# Substitutions in a minibinder against Alistipes bacterioferritin

An aspartate stands out at this site on Alistipes bacterioferritin, placing a negative charge beside a stretch of nonpolar helical surface. A 70-residue minibinder covers the area with an N-terminal loop and two helices. All structures and binding outcomes described here come from computation, not measurement.

Target sequence: MATENKYQKSIDRLNQAIGKEIATTLQYLYFHVHFEDDGYEYFSKMMKQTSITEMFHTDKIADRILFLQGEVEMMPSFEPRKIRDVKEALEFSMTLEQRTVDSYNEWARLCAAEDDQITHKLFQDLAKEEEEHLDMFRTEMENMLNYGEQYLALQSIAHSKEITKK

Starting binder: GLSYSAFTEEDADRVERVLLEAWEARIRDDDEDDDDDDEEEARRRRERYQRNGNRWLAFLRALKRQAERR

Here is the predicted structure of the unmutated complex.
Amino acid sequence: MATENKYQKSIDRLNQAIGKEIATTLQYLYFHVHFEDDGYEYFSKMMKQTSITEMFHTDKIADRILFLQGEVEMMPSFEPRKIRDVKEALEFSMTLEQRTVDSYNEWARLCAAEDDQITHKLFQDLAKEEEEHLDMFRTEMENMLNYGEQYLALQSIAHSKEITKK
Amino acid sequence: GLSYSAFTEEDADRVERVLLEAWEARIRDDDEDDDDDDEEEARRRRERYQRNGNRWLAFLRALKRQAERR
């Protein structure tokens, strides 16, 4: 009888993590393209950069799976939500990041308890990066609330110039 | 499976372009940093980057093909 892979539970968790990273990458790219189309250049660039970081997390996760002699499964864990409102997108992004932090902390604990200290450390490091994303989205939400009046004033000035040209 | 219905065909092309450019930039930056270790380590690292990028590209193209059937 073939010996069971000691790290199979770690491999399974790592493949669940790749699924979260793929889904998040696609969600933030959805935000990127639609914010670009709607003229929200700053938020579009932010979502693009964050999506690329999430994609590169799959690099680290895939490398660990392969080292453990597992197979990488490219199966996103959820479908992109069609959110076009900037505040709503920031709120959903904060929710996604918090859920990922929680999952990675739990999987880190389980891996350590099962004598997989390297995968434990990987999940700890990824959880830290996802907390940084959470803080970034929270800060941008606060900025959005603080500067919304100034943004509306700028749009009103542009509209007035359009009317007076006639 | 999951649906790619959130993206039009044009949006899917834009997404693919973003990801490919990111992988090309990553590989370019790596070439500039590690010429001293040259040999096997640099080659293995580049091969990993290329393999992972190809995995993403294959995934995106499969999703795009699925969306075209609808």

The aspartate is target D59. Each design adds substitutions to the parent, the best binder so far, which is initially the starting sequence. Substitutions always refer to the binder.

## Design 1: F7V, V18A, F59S

F7V, V18A and F59S together are predicted to bind far worse. Binder F7 in the loop covers target L29 and Y30, V18 in helix 1 meets target L29, K48 and I52, and F59 in helix 2 lies against target I22, L26, M74 and P76. Shrinking all three probably removes too much nonpolar surface, and no reliable binding arrangement emerges.

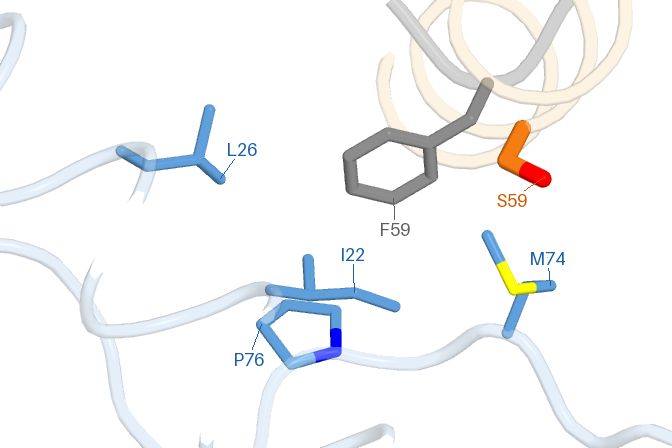
F59S beside target I22, L26, M74 and P76, with the old side chain gray, the new one orange and target residues blue. The close-ups each come from a single predicted structure, whose polar contacts are dashed; the discussion ignores those that don't recur across predictions.

## Design 2: L2M, V18Q, Y49K

With L2M, V18Q and Y49K, predicted affinity is lower. Binder M2 keeps the loop's contacts, and position 49 in helix 2 still only grazes target D59. Binder Q18 retains target K48 but loses L29 and I52, suggesting that a polar amide suits this nonpolar spot poorly.

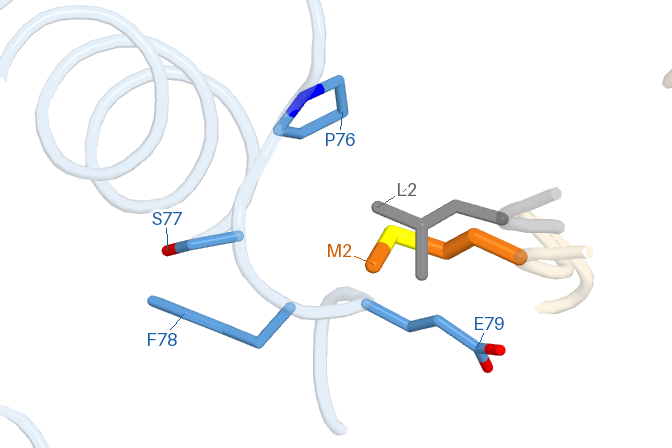
L2M near target P76, F78 and E79.

## Design 3: A6L, A22L, R55A

The calculation strongly disfavors A6L, A22L and R55A. In the parent, loop residue A6 rests on target Y30, P80 and K82, A22 in helix 1 on target I52, and R55 in helix 2 on target V72 and M74. The binder now docks differently, with no lasting contact at these positions. The leucines may crowd spaces that fit alanine.

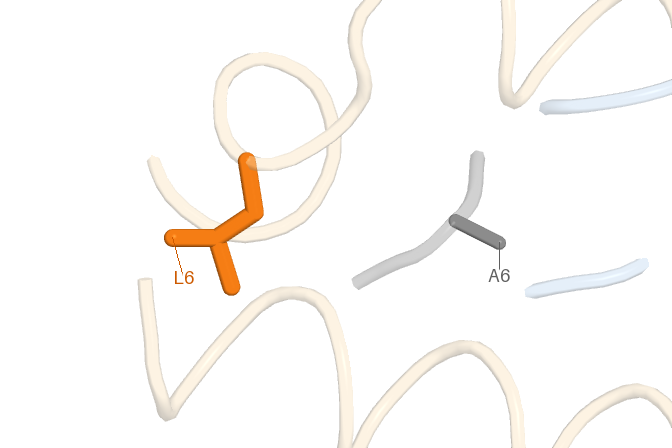
A6L, with the old binder laid onto the new pose and no target residue close enough to draw.

## Design 4: R14K, R55E, L60M

R14K, R55E and L60M are expected to reduce affinity. Binder R14 in helix 1 forms salt bridges with target E36 and D37 and a hydrogen bond to the V33 backbone. Lysine, lacking arginine's broad guanidinium group, keeps only the D37 bridge among these polar links. Binder E55 loses target V72, while position 60 stays off the interface.

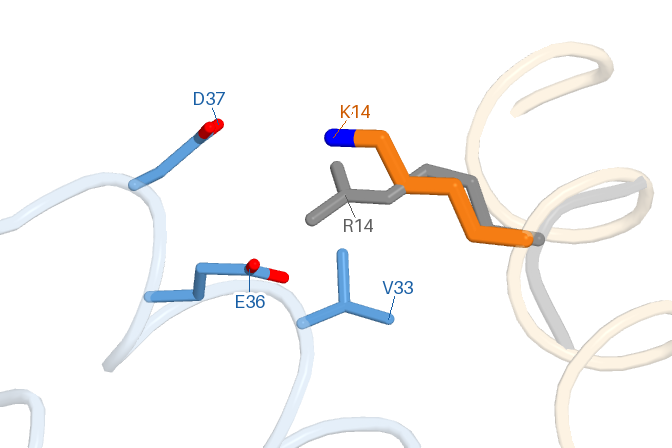
R14K with target V33, E36 and D37.

## Design 5: L19W, Y49R, W56M

The design carrying L19W, Y49R and W56M ranks far worse. Binder M56 in helix 2 gives up tryptophan's packing on target I22, T25 and M55 and its hydrogen bond to T58. In helix 1, W19 loses target L29. These losses appear to outweigh a new salt bridge from binder R49 to target D59.

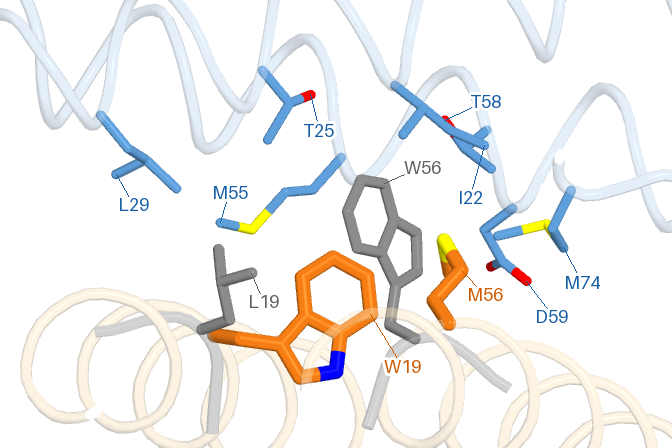
W56M and L19W among target I22, T25, L29, M55 and T58.

## Design 6: S5P, N52F

The binder with S5P and N52F is predicted to bind worse. Loop position 5 stays peripheral. In helix 2, F52 packs against target T58 and D59 but cannot supply asparagine's hydrogen bond to D59, which also loses its salt bridge with binder R26. Covering a carboxylate without pairing it is a plausible cost.

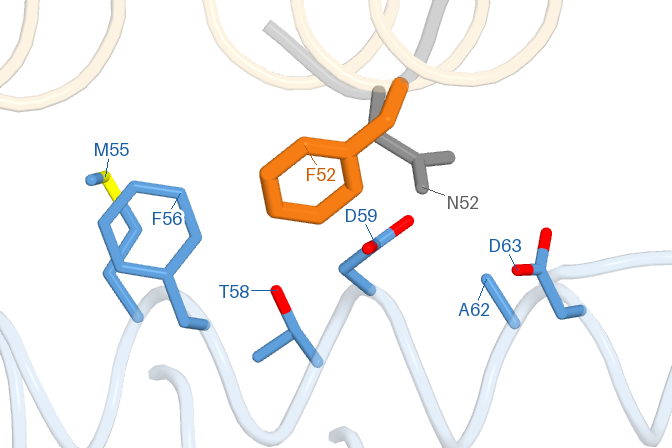
N52F beside target T58, D59 and D63.

## Design 7: L2M, V15I

L2M and V15I leave predicted affinity about the same. Binder M2 keeps target F78 and E79 but slips off P76, and I15 in helix 1 meets target L29 just as valine does. These conservative changes seem tolerated, and the parent is retained.

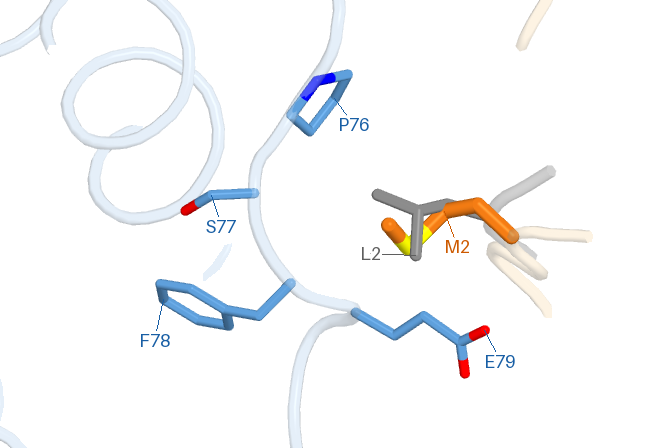
L2M alongside target P76, F78 and E79.

## Design 8: V18L, R55I

Predicted affinity is much lower with V18L and R55I. Binder L18 touches the same target residues as valine, whereas the shorter I55 keeps target M74 but loses V72. The bridge from binder R26 to target D59 also disappears. These modest shifts do not readily explain so large a drop.

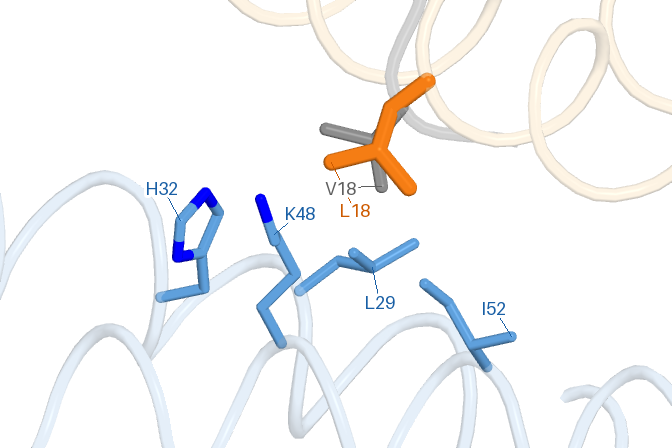
V18L against target L29, K48 and I52.

## Design 9: F7I, R51D, R55Q

F7I, R51D and R55Q rank far worse than the parent. No dependable complex is modelled, so explanations are tentative. The loop loses the ring that covers target L29 and Y30, while helix 2 loses arginines that rest on target L66, V72 and M74 and gains negative charge near an acidic surface.

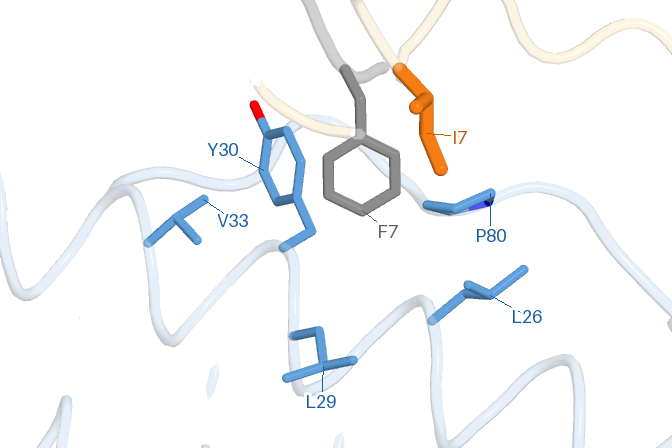
F7I near target L26, L29 and Y30.

## Design 10: A6D, F7Y, R26V

A6D, F7Y and R26V are expected to reduce affinity sharply. The binder settles elsewhere: D6 has no stable partner, Y7 moves to target F56, and V26 in helix 1 trades target F56 and D59 for P80. Added polarity in the loop may undermine its seat on target Y30.

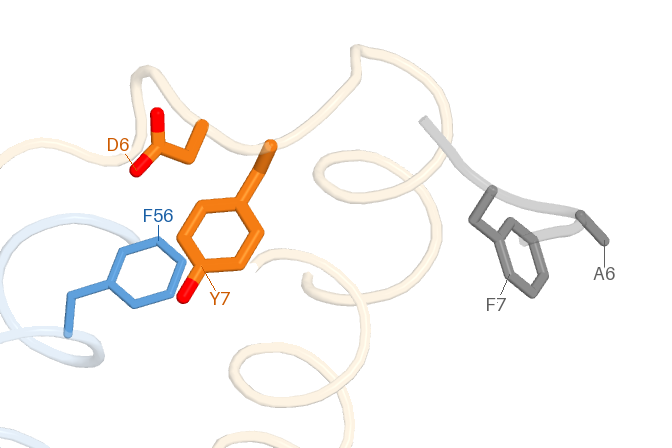
F7Y and A6D with target F56, the old binder laid onto the new pose.

## Design 11: L19F, Y49R, L63M

The combination of L19F, Y49R and L63M is predicted to bind better. Binder R49 turns a glancing contact with target D59 into a salt bridge, while R26 loses its own. Binder F19 keeps target M55 but not L29, and M63 in helix 2 leaves target L26. The new charge pair may help, though it also occurs in design 5 and is not tested alone. This design becomes the parent.

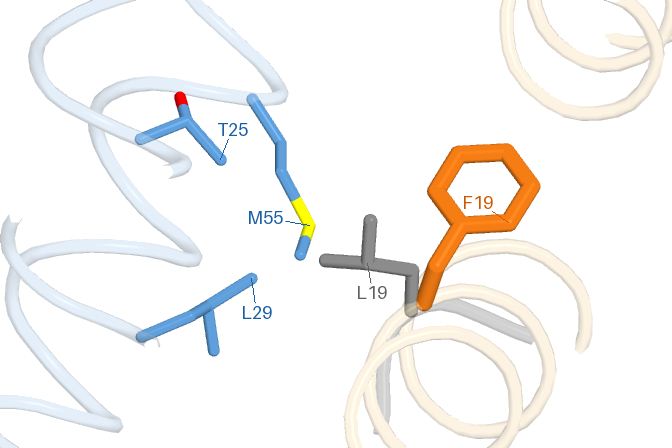
L19F with target T25, L29 and M55.

## Design 12: F19L, W23Y, R49D

F19L, W23Y and R49D rank about level with the new parent, which is kept. Binder L19 still meets target M55, and D49 forfeits the bridge to target D59. In helix 1, Y23 preserves tryptophan's packing on target M55, F56 and D59 and adds a hydrogen bond to D59, perhaps compensating.

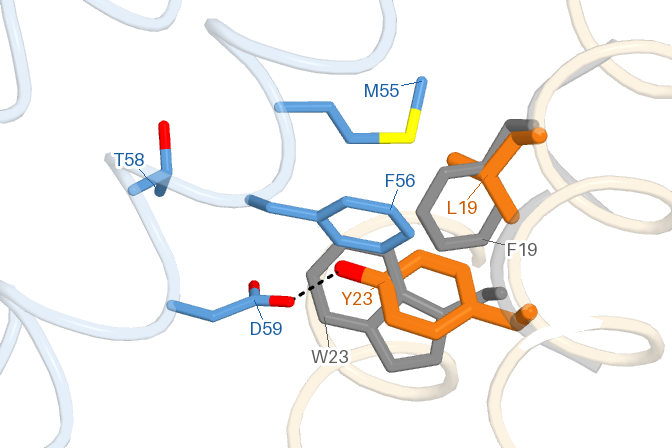
W23Y and F19L near target M55, F56 and D59.

## Design 13: S5E, R55Y, W56F

S5E, R55Y and W56F make little difference to predicted affinity and are not carried forward. Binder E5 remains peripheral, and Y55 reaches target V72 and M74 as arginine does, suggesting that reach matters more than charge. Binder F56 loses target M74 and the T58 hydrogen bond, but still packs on I22, T25 and T58 and adds M55.

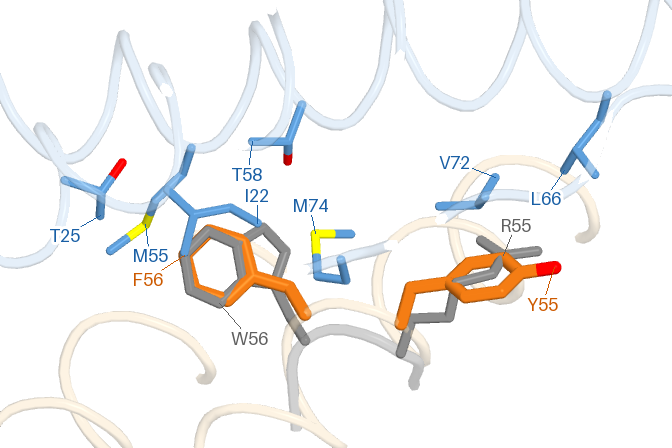
W56F and R55Y with target I22, T25, T58, V72 and M74.

## Design 14: V15M, A22I

V15M with A22I is strongly disfavored by the calculation. Both side chains gain neighbors: M15 adds target L26, and I22 adds target M55 and F56. However, binder A6 loses target Y30 and V18 loses target I52. Extra bulk on helix 1 may push the existing contacts apart.

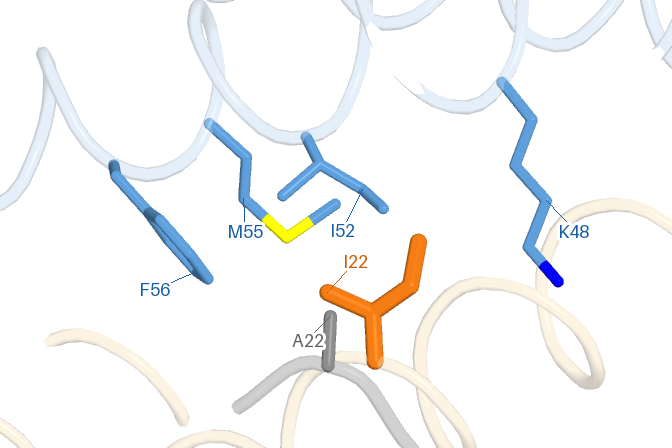
A22I against target I52, M55 and F56.

## Design 15: Y4F, R26Q

Y4F and R26Q are expected to enhance affinity. Without the hydroxyl, loop residue F4 extends its packing from target L26 to P76 and P80, a nonpolar setting suited to a plain ring. Binder Q26 keeps target F56 and has no salt bridge to lose in this parent, and M63 returns to target L26. Both substitutions enter the parent, their separate contributions unknown.

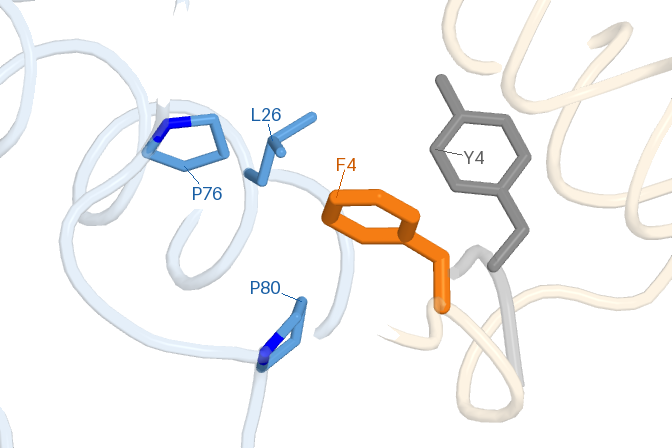
Y4F among target L26, P76 and P80.

## Design 16: L2Y, F7A

Predicted affinity falls with L2Y and F7A. Binder Y2 leaves target P76 and only brushes E79. Binder A7 just reaches target Y30, where phenylalanine covers L26, Y30 and P80. Binder F4 also loses target P76, consistent with a loosened loop.

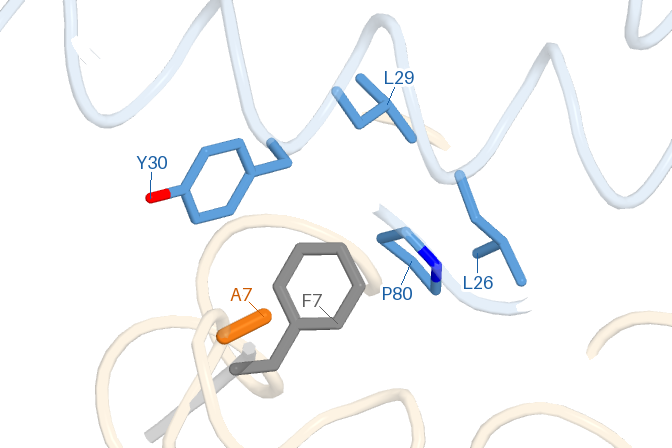
F7A near target L26, Y30 and P80.

## Design 17: S5P, N52F, A62R

S5P, N52F and A62R rank worse. In this parent, binder N52 hydrogen-bonds to target D59 and D63. Phenylalanine replaces those bonds with packing on target M55, F56 and D59, apparently displacing binder W23 from the same residues. Binder P5, and R62 in helix 2, make only marginal contact.

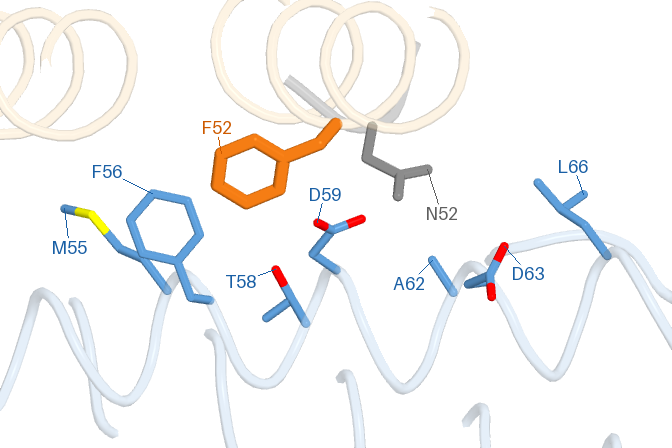
N52F with target M55, F56, D59 and D63.

## Design 18: A6Y, V18W

With A6Y and V18W, the binder is predicted to bind much worse. Binder W18 keeps valine's partners and adds target S51, but Y6 shifts from target Y30 and K82 to P80. Binder F4 loses its packing on target L26, P76 and P80, suggesting that the large rings unseat the loop.

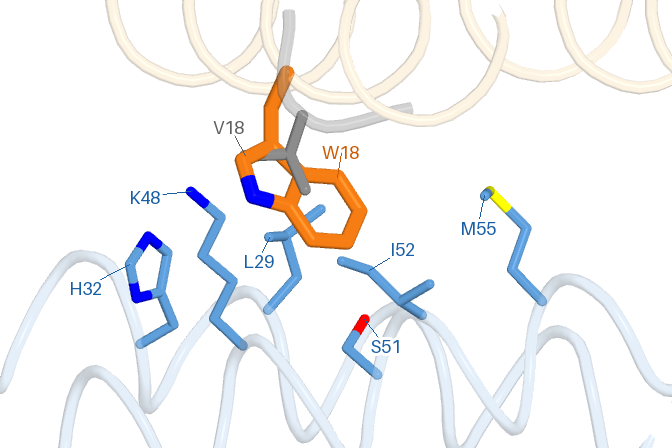
V18W beside target L29, K48, S51 and I52.

## Design 19: R45K, N52F, A62R

The calculation disfavors R45K, N52F and A62R. Binder K45 in helix 2 is off the interface, and R62 only skims target M74. Binder F52 packs on target F56 and D59 but again forgoes the hydrogen bonds. N52F is the likely cause, being shared with designs 6 and 17, although it never appears alone.

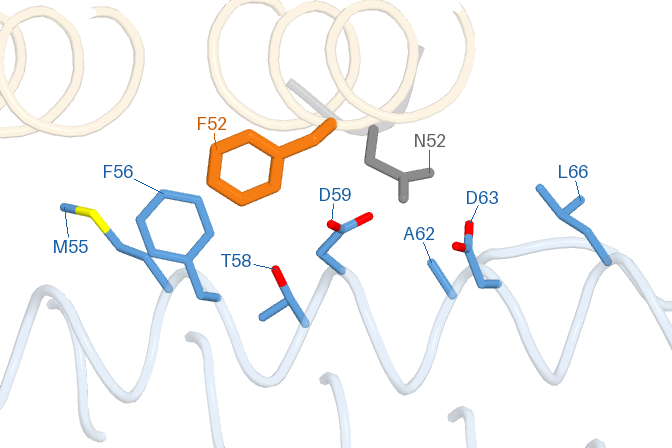
N52F near target F56, D59 and D63.

## What the predictions favor at this site

Design 15 is the best overall. It carries Y4F, L19F, R26Q, Y49R and L63M, ranks better than the start and has a confidently modelled interface.

Final binder: GLSFSAFTEEDADRVERVFLEAWEAQIRDDDEDDDDDDEEEARRRRERRQRNGNRWLAFLRAMKRQAERR

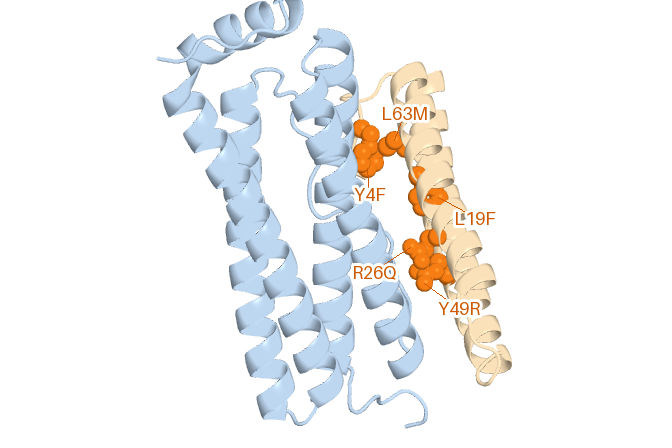
The final complex, with the target pale blue, the binder pale orange and side chains that differ from the start as orange spheres.

The predictions favor aromatic cover for the target's nonpolar surface. Phenylalanines at binder positions 4, 7 and 59 surround target L26, reaching Y30, P76 and P80 between them. Tryptophan or tyrosine suits binder position 23 over target M55 and F56, and tryptophan or phenylalanine suits position 56 over target I22 and T25. Binder position 55 appears to need the reach of arginine or tyrosine to span target V72 and M74.

The acidic residues favor polar partners: binder R14 for target E36 and D37, R48 for target D63, and N52 for target D59 and D63. Binder R49 also pairs with D59, though an alternative with Y23 ranks similarly.

Small side chains are favored at binder A6, V18 and A22. Although these inferences rest on combined substitutions, the changes to avoid are added bulk at those positions, replacement of binder F7, and a nonpolar ring in place of binder N52.